# Design review: a nanobody against L-rhamnose mutarotase

The starting design is a 118-residue nanobody modelled against L-rhamnose mutarotase from Bacteroidota, whose sequence here may be just one domain. All structures and binding outcomes below come from computation, not measurement.

Target: MKRILQFTIICLTAVISNACQRETVQFDEYVFAIQLVNDPIKIQEYIAHHKTVWPEVEAGFRKAGYTSIRLYRFENYVTMVIKVPRGTDIRKIATNEALNTEKIKAWNKLMATYQQGLPGAGTWVAMDKLYEFQNPK

Starting design: QVKLEESGGGLVQAGGSLRLSCAASGRNIIVVLDGWFRQTPGKERELVAAITWDGSTTHYADSVKGRFTISRDNAKSTVYLQMNSLKPEDTAVYYCAAKTLFRDWDYWGPGTQVTVSS

Predicted complex (target, then binder):
């Protein structure tokens, strides 16, 4: 977490001042899991949709304040890793009006047709952090 | 597993009031909005009111503004719809629903009937 962004030597010449460290952007991380409908054709369609995500969707992510969104897949299991600015409630980003457009609603509805959820849940499941190794340097 | 259960429906005369409750249970999902929808036979479900997870922002259909109030009690995991000045046109099955991250309204209660007699 600390040092995710480079600290410059100029900031350190300020005796590791709080002002210098405040220039370094840090983020909070959220991890989610979901299952896709276990149909090879639908899985390939899901993959194809993510080769070129609709520009309006990505513009909405940018305006709402997501730092990054990454998807990883194995078979019909998908993990989503989201970074947001530190201290940001992801729900505040997710309810931003920039994400409340007809095009983004259509994208979410389309994505839902590929997703069956994990056992006991019909949507993305938040994953708890089990372990972290951090090399303090 | 997330479950939503409505209560508080029933028969009421025009001009009367009802309070609907939606109790939620479950974990490990992120709910961003809770809402109340209604449906009459032969028509699509209509969003009546919505509230953010923290209660800070609400939305109402034009047909119910000033008469209905959505609220939440996070300690009880419950969302409420206070319905005042009820009209026969408010007769419908009312559903509570939850919208999760990157999804549309995914979770629905079984519905509760509200009947407003003239």

Numbering runs sequentially along each chain, not by an antibody scheme. The binder's CDR3 rests Phe102 against the target's Phe61, Tyr66, Ile69, Met80 and Ile82, while its Arg103 hydrogen-bonds to target Gln115 and the Gly122 backbone. CDR1 and CDR2 lie along the target helix carrying Arg91 and Thr95, and binder Asn28 pairs backbone to backbone with target Ala126.

Each trial mutates the binder and is compared with the template, the best design so far. Mutations come in pairs, so neither alone can take the credit or blame.

## Trial 1: valine in place of Ile29, isoleucine in place of Val32

This pair gives a better predicted binder and becomes the template. In CDR1, Val29 keeps the contact with target Thr123. Ile32, one carbon larger than valine, adds target Ala94 to Arg91 and Thr95, probably fitting the helix more snugly.

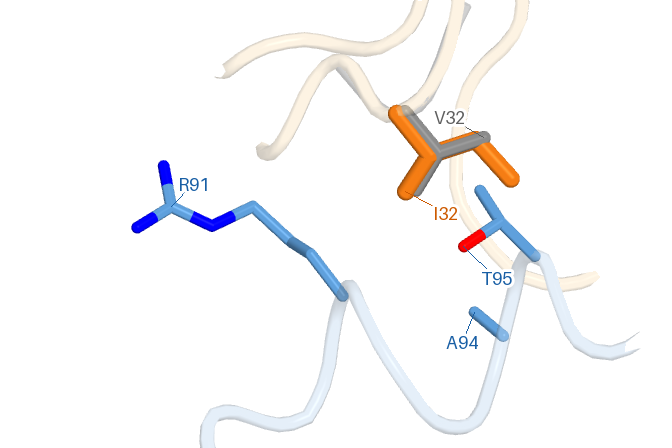
Isoleucine in place of Val32 by target Arg91, Ala94 and Thr95, with the old side chain gray, the new one orange and target residues blue. The close-ups each come from a single predicted structure, whose polar contacts are dashed; a bond that most other predictions lack is treated as absent in the text.

## Trial 2: tyrosine in place of Phe102, glutamate in place of Tyr107

The result is a poorer predicted binder. Tyr102 hydrogen-bonds to target Tyr66 and reaches Trp124, but leaves Phe61 and Ile69. Glu107 still bonds to the target's Gly122 backbone but no longer packs on Thr123. The new bond may not repay the lost nonpolar contact.

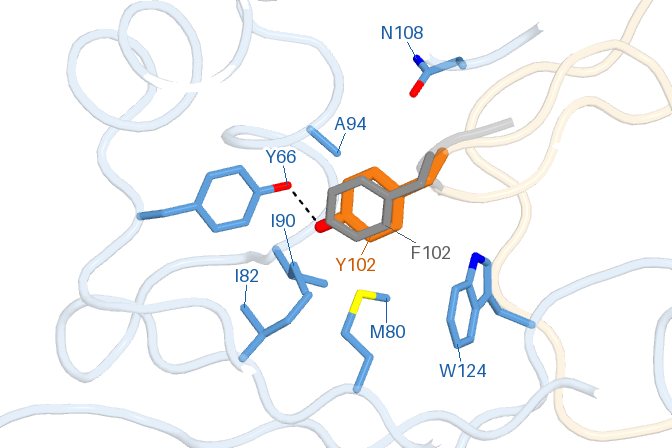
Tyrosine in place of Phe102, with target Tyr66, Met80, Ile82 and Trp124.

## Trial 3: leucine in place of Thr52, leucine in place of Phe102

The two leucines make a poorer predicted binder. Leu52 gives CDR2 a new contact with target Thr95, but Leu102 retains only Met80 from the target's hydrophobic cluster. It probably fills that space less well than a ring.

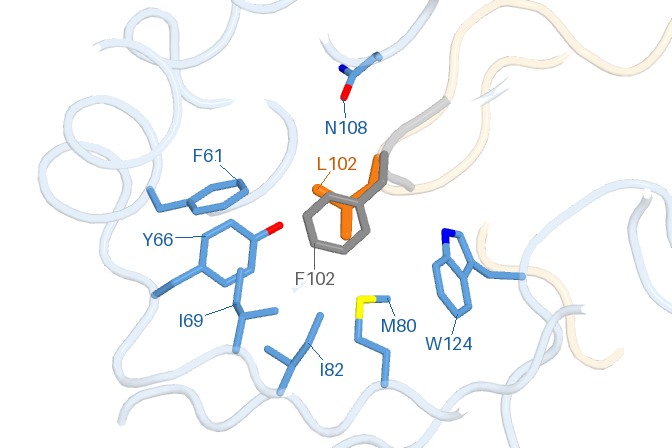
Leucine in place of Phe102, with target Phe61, Tyr66, Ile69, Met80 and Ile82.

## Trial 4: histidine in place of Trp53, arginine in place of Phe102

This design is a much poorer predicted binder. Its placement is too uncertain to read contacts from. Trp53 lies along the target helix in the template and Phe102 among nonpolar side chains, where a charge would plausibly be costly.

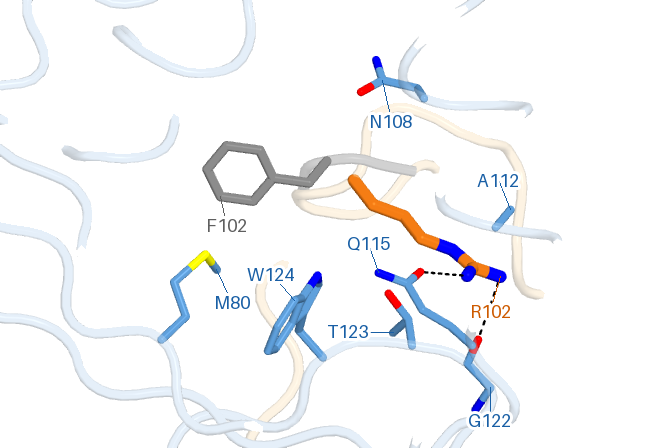
Arginine in place of Phe102, with target Met80, Asn108 and Trp124.

## Trial 5: tyrosine in place of Leu101, phenylalanine in place of Tyr107

A poorer predicted binder results. Tyr101 extends leucine's contacts with target Phe32 and Ile90 to Tyr66, Met80, Ile82 and Ala94, and hydrogen-bonds to Tyr66. However, binder residues 103 and 107 both lose their bonds to the target's Gly122 backbone, which may outweigh the added packing.

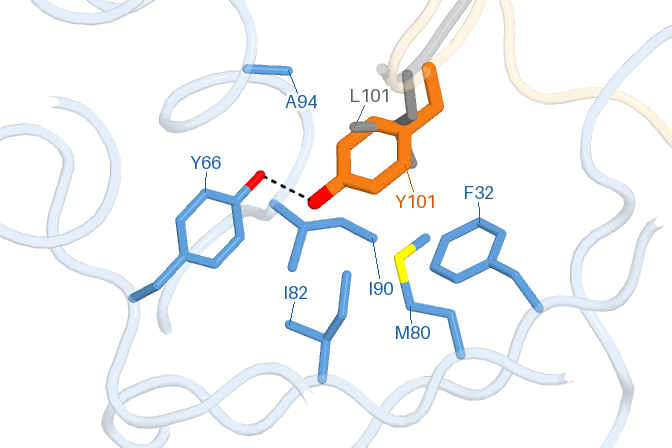
Tyrosine in place of Leu101, with target Phe32, Tyr66, Met80 and Ile90.

## Trial 6: glutamate in place of Trp53, tryptophan in place of Phe102

The variant is a much poorer predicted binder. Glu53 forms a salt bridge with target Arg91 but gives up Lys92 and Thr95, and binder Asp54 now sits near the like-charged target Asp89. Trp102 trades target Phe61 and Ile69 for Trp124. Lost packing and repulsion could both contribute.

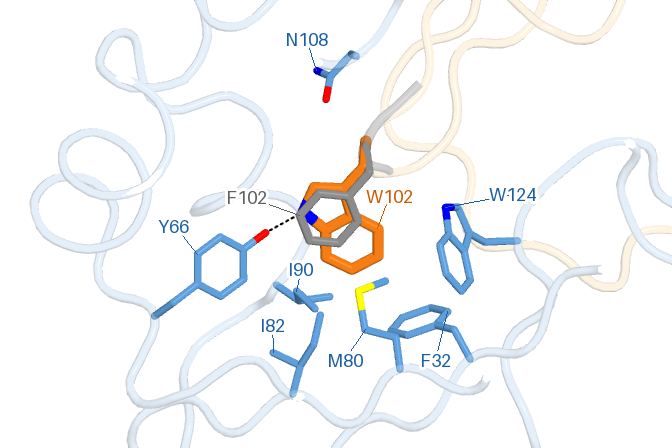
Tryptophan in place of Phe102, with target Tyr66, Met80, Ile82 and Trp124.

## Trial 7: asparagine in place of Asp34, phenylalanine in place of Trp53

These mutations yield a better predicted binder and are carried forward. Phe53 covers target Asp89 as well as Arg91, Lys92 and Thr95. Nearby, binder Thr52 meets target Thr95 and binder Asp54 forms a salt bridge with target Lys92, suggesting that CDR2 seats more closely. Position 34 makes no steady target contact before or after.

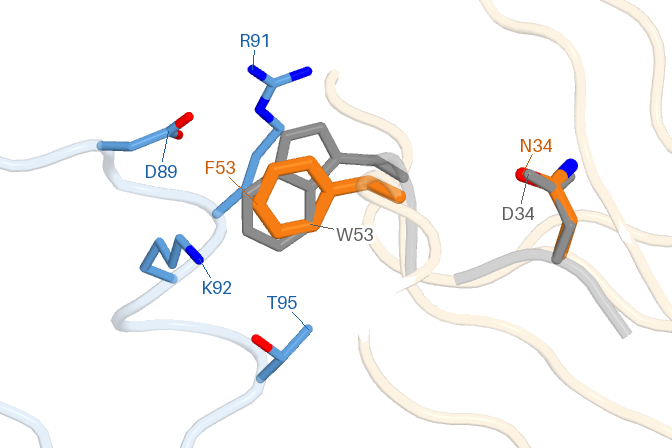
Phenylalanine in place of Trp53 and asparagine in place of Asp34, with target Asp89, Arg91, Lys92 and Thr95.

## Trial 8: threonine in place of Ile32, methionine in place of Arg103

Here the design is a poorer predicted binder. The smaller, polar Thr32 only grazes the target helix. Met103 cannot reproduce arginine's hydrogen bonds to target Gln115 and Gly122, and merely brushes Asn108. Either loss could matter.

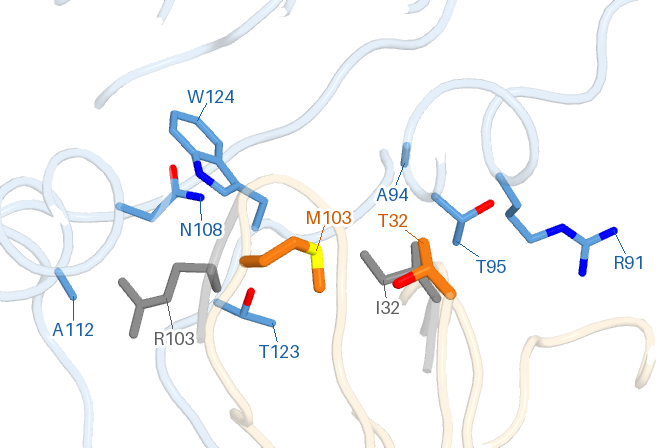
Methionine in place of Arg103 and threonine in place of Ile32, with target Arg91, Thr95, Asn108 and Thr123.

## Trial 9: glutamine in place of Asn28, tyrosine in place of Arg103

The outcome is a much poorer predicted binder. Gln28 preserves the backbone pairing with target Ala126, and Tyr103 bonds to target Gln115 but not Gly122. Binder Thr100 loses its bond to target Thr123, and binder Phe102 leaves target Phe61 and Ile69, so the ring may displace CDR3.

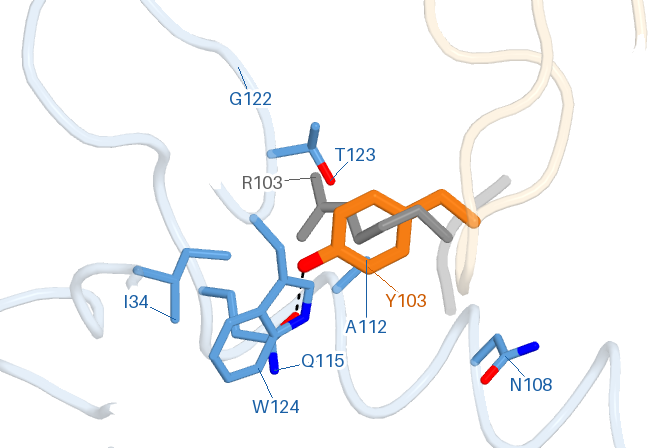
Tyrosine in place of Arg103, with target Gln115, Gly122, Thr123 and Trp124.

## Trial 10: tyrosine in place of Thr100, glycine in place of Arg103

This combination is a poorer predicted binder. Tyr100 touches target Thr123 without threonine's hydrogen bond. Glycine, having no side chain, forfeits arginine's bonds and packing, which probably leaves CDR3 less firmly held.

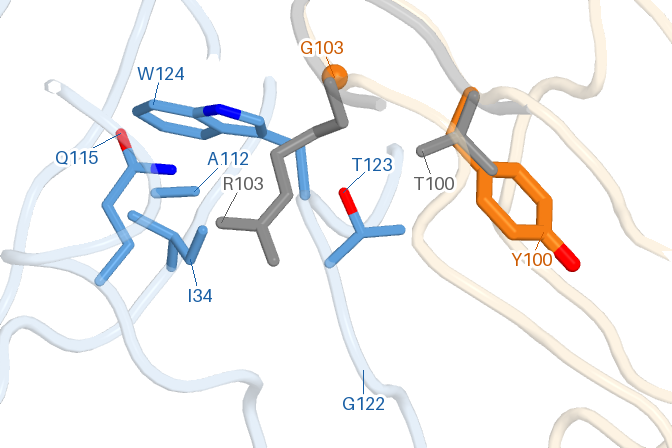
Glycine in place of Arg103 and tyrosine in place of Thr100, with target Gln115, Gly122 and Thr123.

## Trial 11: phenylalanine in place of Leu101, tyrosine in place of Arg103

The two rings produce a much poorer predicted binder. Phe101 exchanges target Phe32 for Tyr66, Ile82, Ile90 and Ala94. Tyr103 again reaches target Gln115 but misses the Gly122 backbone, and binder Phe102 loses target Phe61. Added bulk may shift the loop.

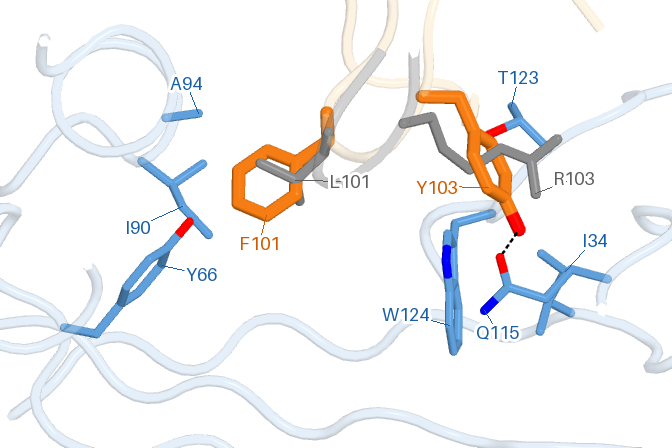
Tyrosine in place of Arg103 and phenylalanine in place of Leu101, with target Tyr66, Ile90, Gln115 and Thr123.

## Trial 12: phenylalanine in place of Val29, tryptophan in place of Phe53

Against the template, this is a poorer predicted binder. Phe29 only skims target Thr123, which valine packs against. Trp53 meets the same residues as phenylalanine, but the neighboring contacts of binder Thr52 and Asp54 vanish, hinting that the smaller ring suits CDR2.

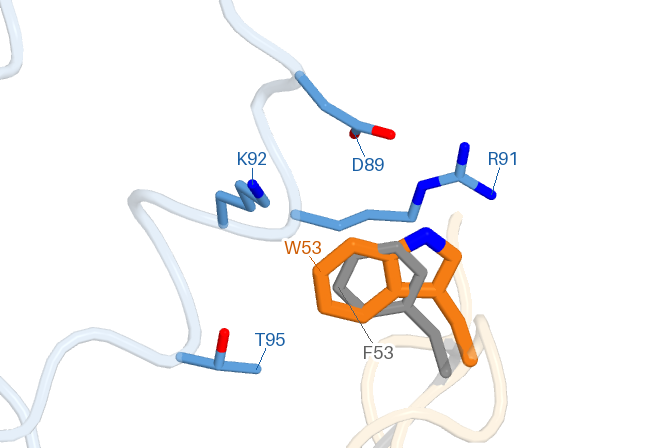
Tryptophan in place of Phe53, with target Asp89, Arg91, Lys92 and Thr95.

## Trial 13: valine in place of Ile30, isoleucine in place of Phe53

The pair makes a poorer predicted binder. Val30 keeps target Phe32 and Arg91 but falls short of Ala126. Ile53 touches only target Arg91, suggesting that a flat ring covers this helix better than a branched chain.

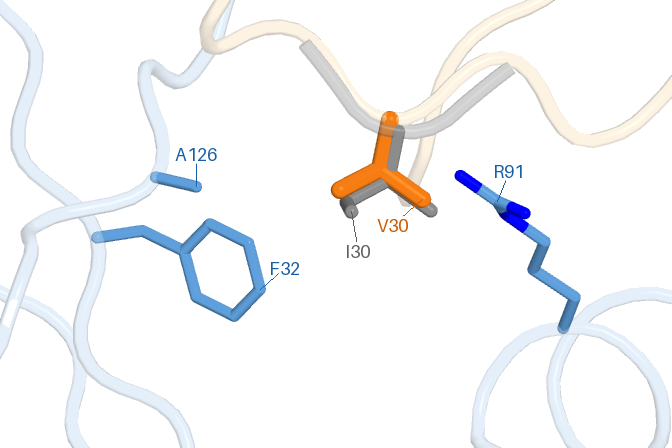
Valine in place of Ile30, with target Phe32, Arg91 and Ala126.

## Trial 14: tyrosine in place of Ile30, leucine in place of Arg103

A much poorer predicted binder emerges. The binder's Tyr30 gains the target's Tyr30 and Ile90 but loses Arg91. Leu103 retains only packing on target Thr123, and binder Thr100 stops bonding to that residue. The missing hydrogen bonds are a plausible cause.

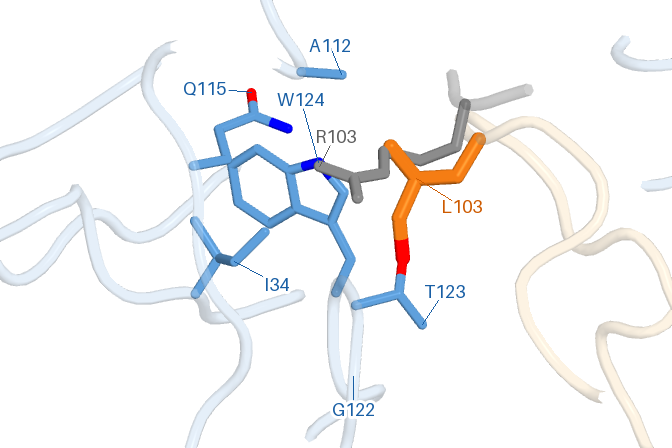
Leucine in place of Arg103, with target Gln115, Gly122 and Thr123.

## Trial 15: lysine in place of Arg103, isoleucine in place of Asp106

This variant is a much poorer predicted binder. Lys103 keeps the charge and the bond to target Gly122 but loses Gln115, Ala112 and Trp124, so charge alone may not suffice. Ile106 replaces aspartate's hydrogen bond to target Thr123 with nonpolar contact.

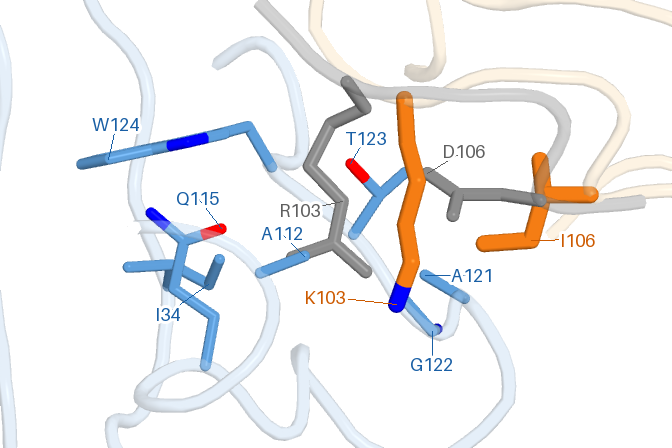
Lysine in place of Arg103 and isoleucine in place of Asp106, with target Gln115, Gly122 and Thr123.

## Trial 16: glutamine in place of Lys99, asparagine in place of Asp106

The design is a better predicted binder and becomes the template. Position 99 has no steady target contact either way. Asn106 gives up aspartate's bond to target Thr123 but packs against it and bonds to the Gly122 backbone, perhaps helped by an amide's ability to donate hydrogen bonds.

CDR3 also rearranges: Phe102 now lies against target Met80 and Trp124 and bonds through its backbone to Asn108, while Arg103 turns toward the target backbone at Ala94, Thr95 and Asn96. With contacts both gained and lost, the cause of the improvement is unclear.

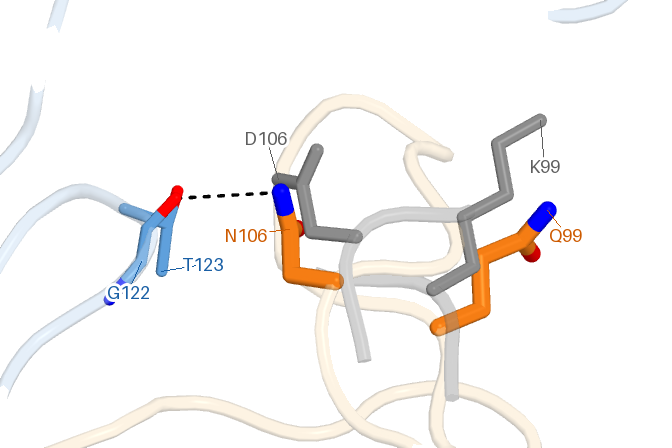
Asparagine in place of Asp106 and glutamine in place of Lys99, with target Gly122 and Thr123.

## Trial 17: leucine in place of Thr100, valine in place of Phe102

These changes give a much poorer predicted binder. Leu100 still touches target Thr123, but Val102 loses target Met80. Binder residues 28, 103 and 106 each drop a hydrogen bond to the target backbone, suggesting a wider loosening.

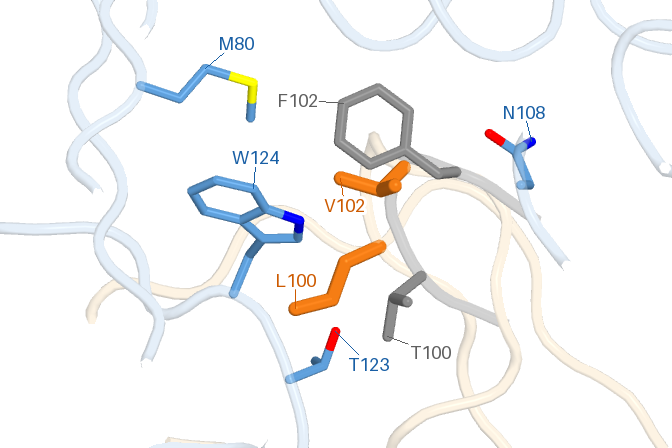
Valine in place of Phe102 and leucine in place of Thr100, with target Met80, Asn108, Thr123 and Trp124.

## The final design

The best design comes from trial 16 and carries Val29, Ile32, Asn34, Phe53, Gln99 and Asn106. It is a much better predicted binder than the start, with a confidently modelled interface.

Final design: QVKLEESGGGLVQAGGSLRLSCAASGRNVIVILNGWFRQTPGKERELVAAITFDGSTTHYADSVKGRFTISRDNAKSTVYLQMNSLKPEDTAVYYCAAQTLFRDWNYWGPGTQVTVSS

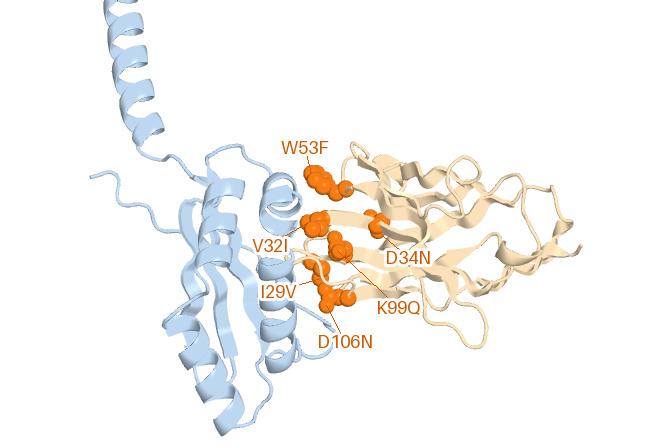
The final complex, with the target pale blue, the binder pale orange and side chains that differ from the start as orange spheres.

## What this target wants

The predictions favor nonpolar cover along the target's Arg91 to Thr95 helix, supplied by isoleucine at binder positions 30 and 32 and phenylalanine at 53. In CDR3 they favor phenylalanine at 102, against target Met80, and arginine at 103, able to make several hydrogen bonds. Every design replacing either is a poorer predicted binder, though always alongside a second mutation.

Hydrogen bonds to the target backbone complete the modelled interface: binder Asn106 and Tyr107 reach Gly122, and binder Asn28 reaches Ala126. The predictions lean against larger rings at binder positions 29, 30, 100 and 101, against charge at 53 or 102, and against extra packing bought at the expense of CDR3's hydrogen bonds.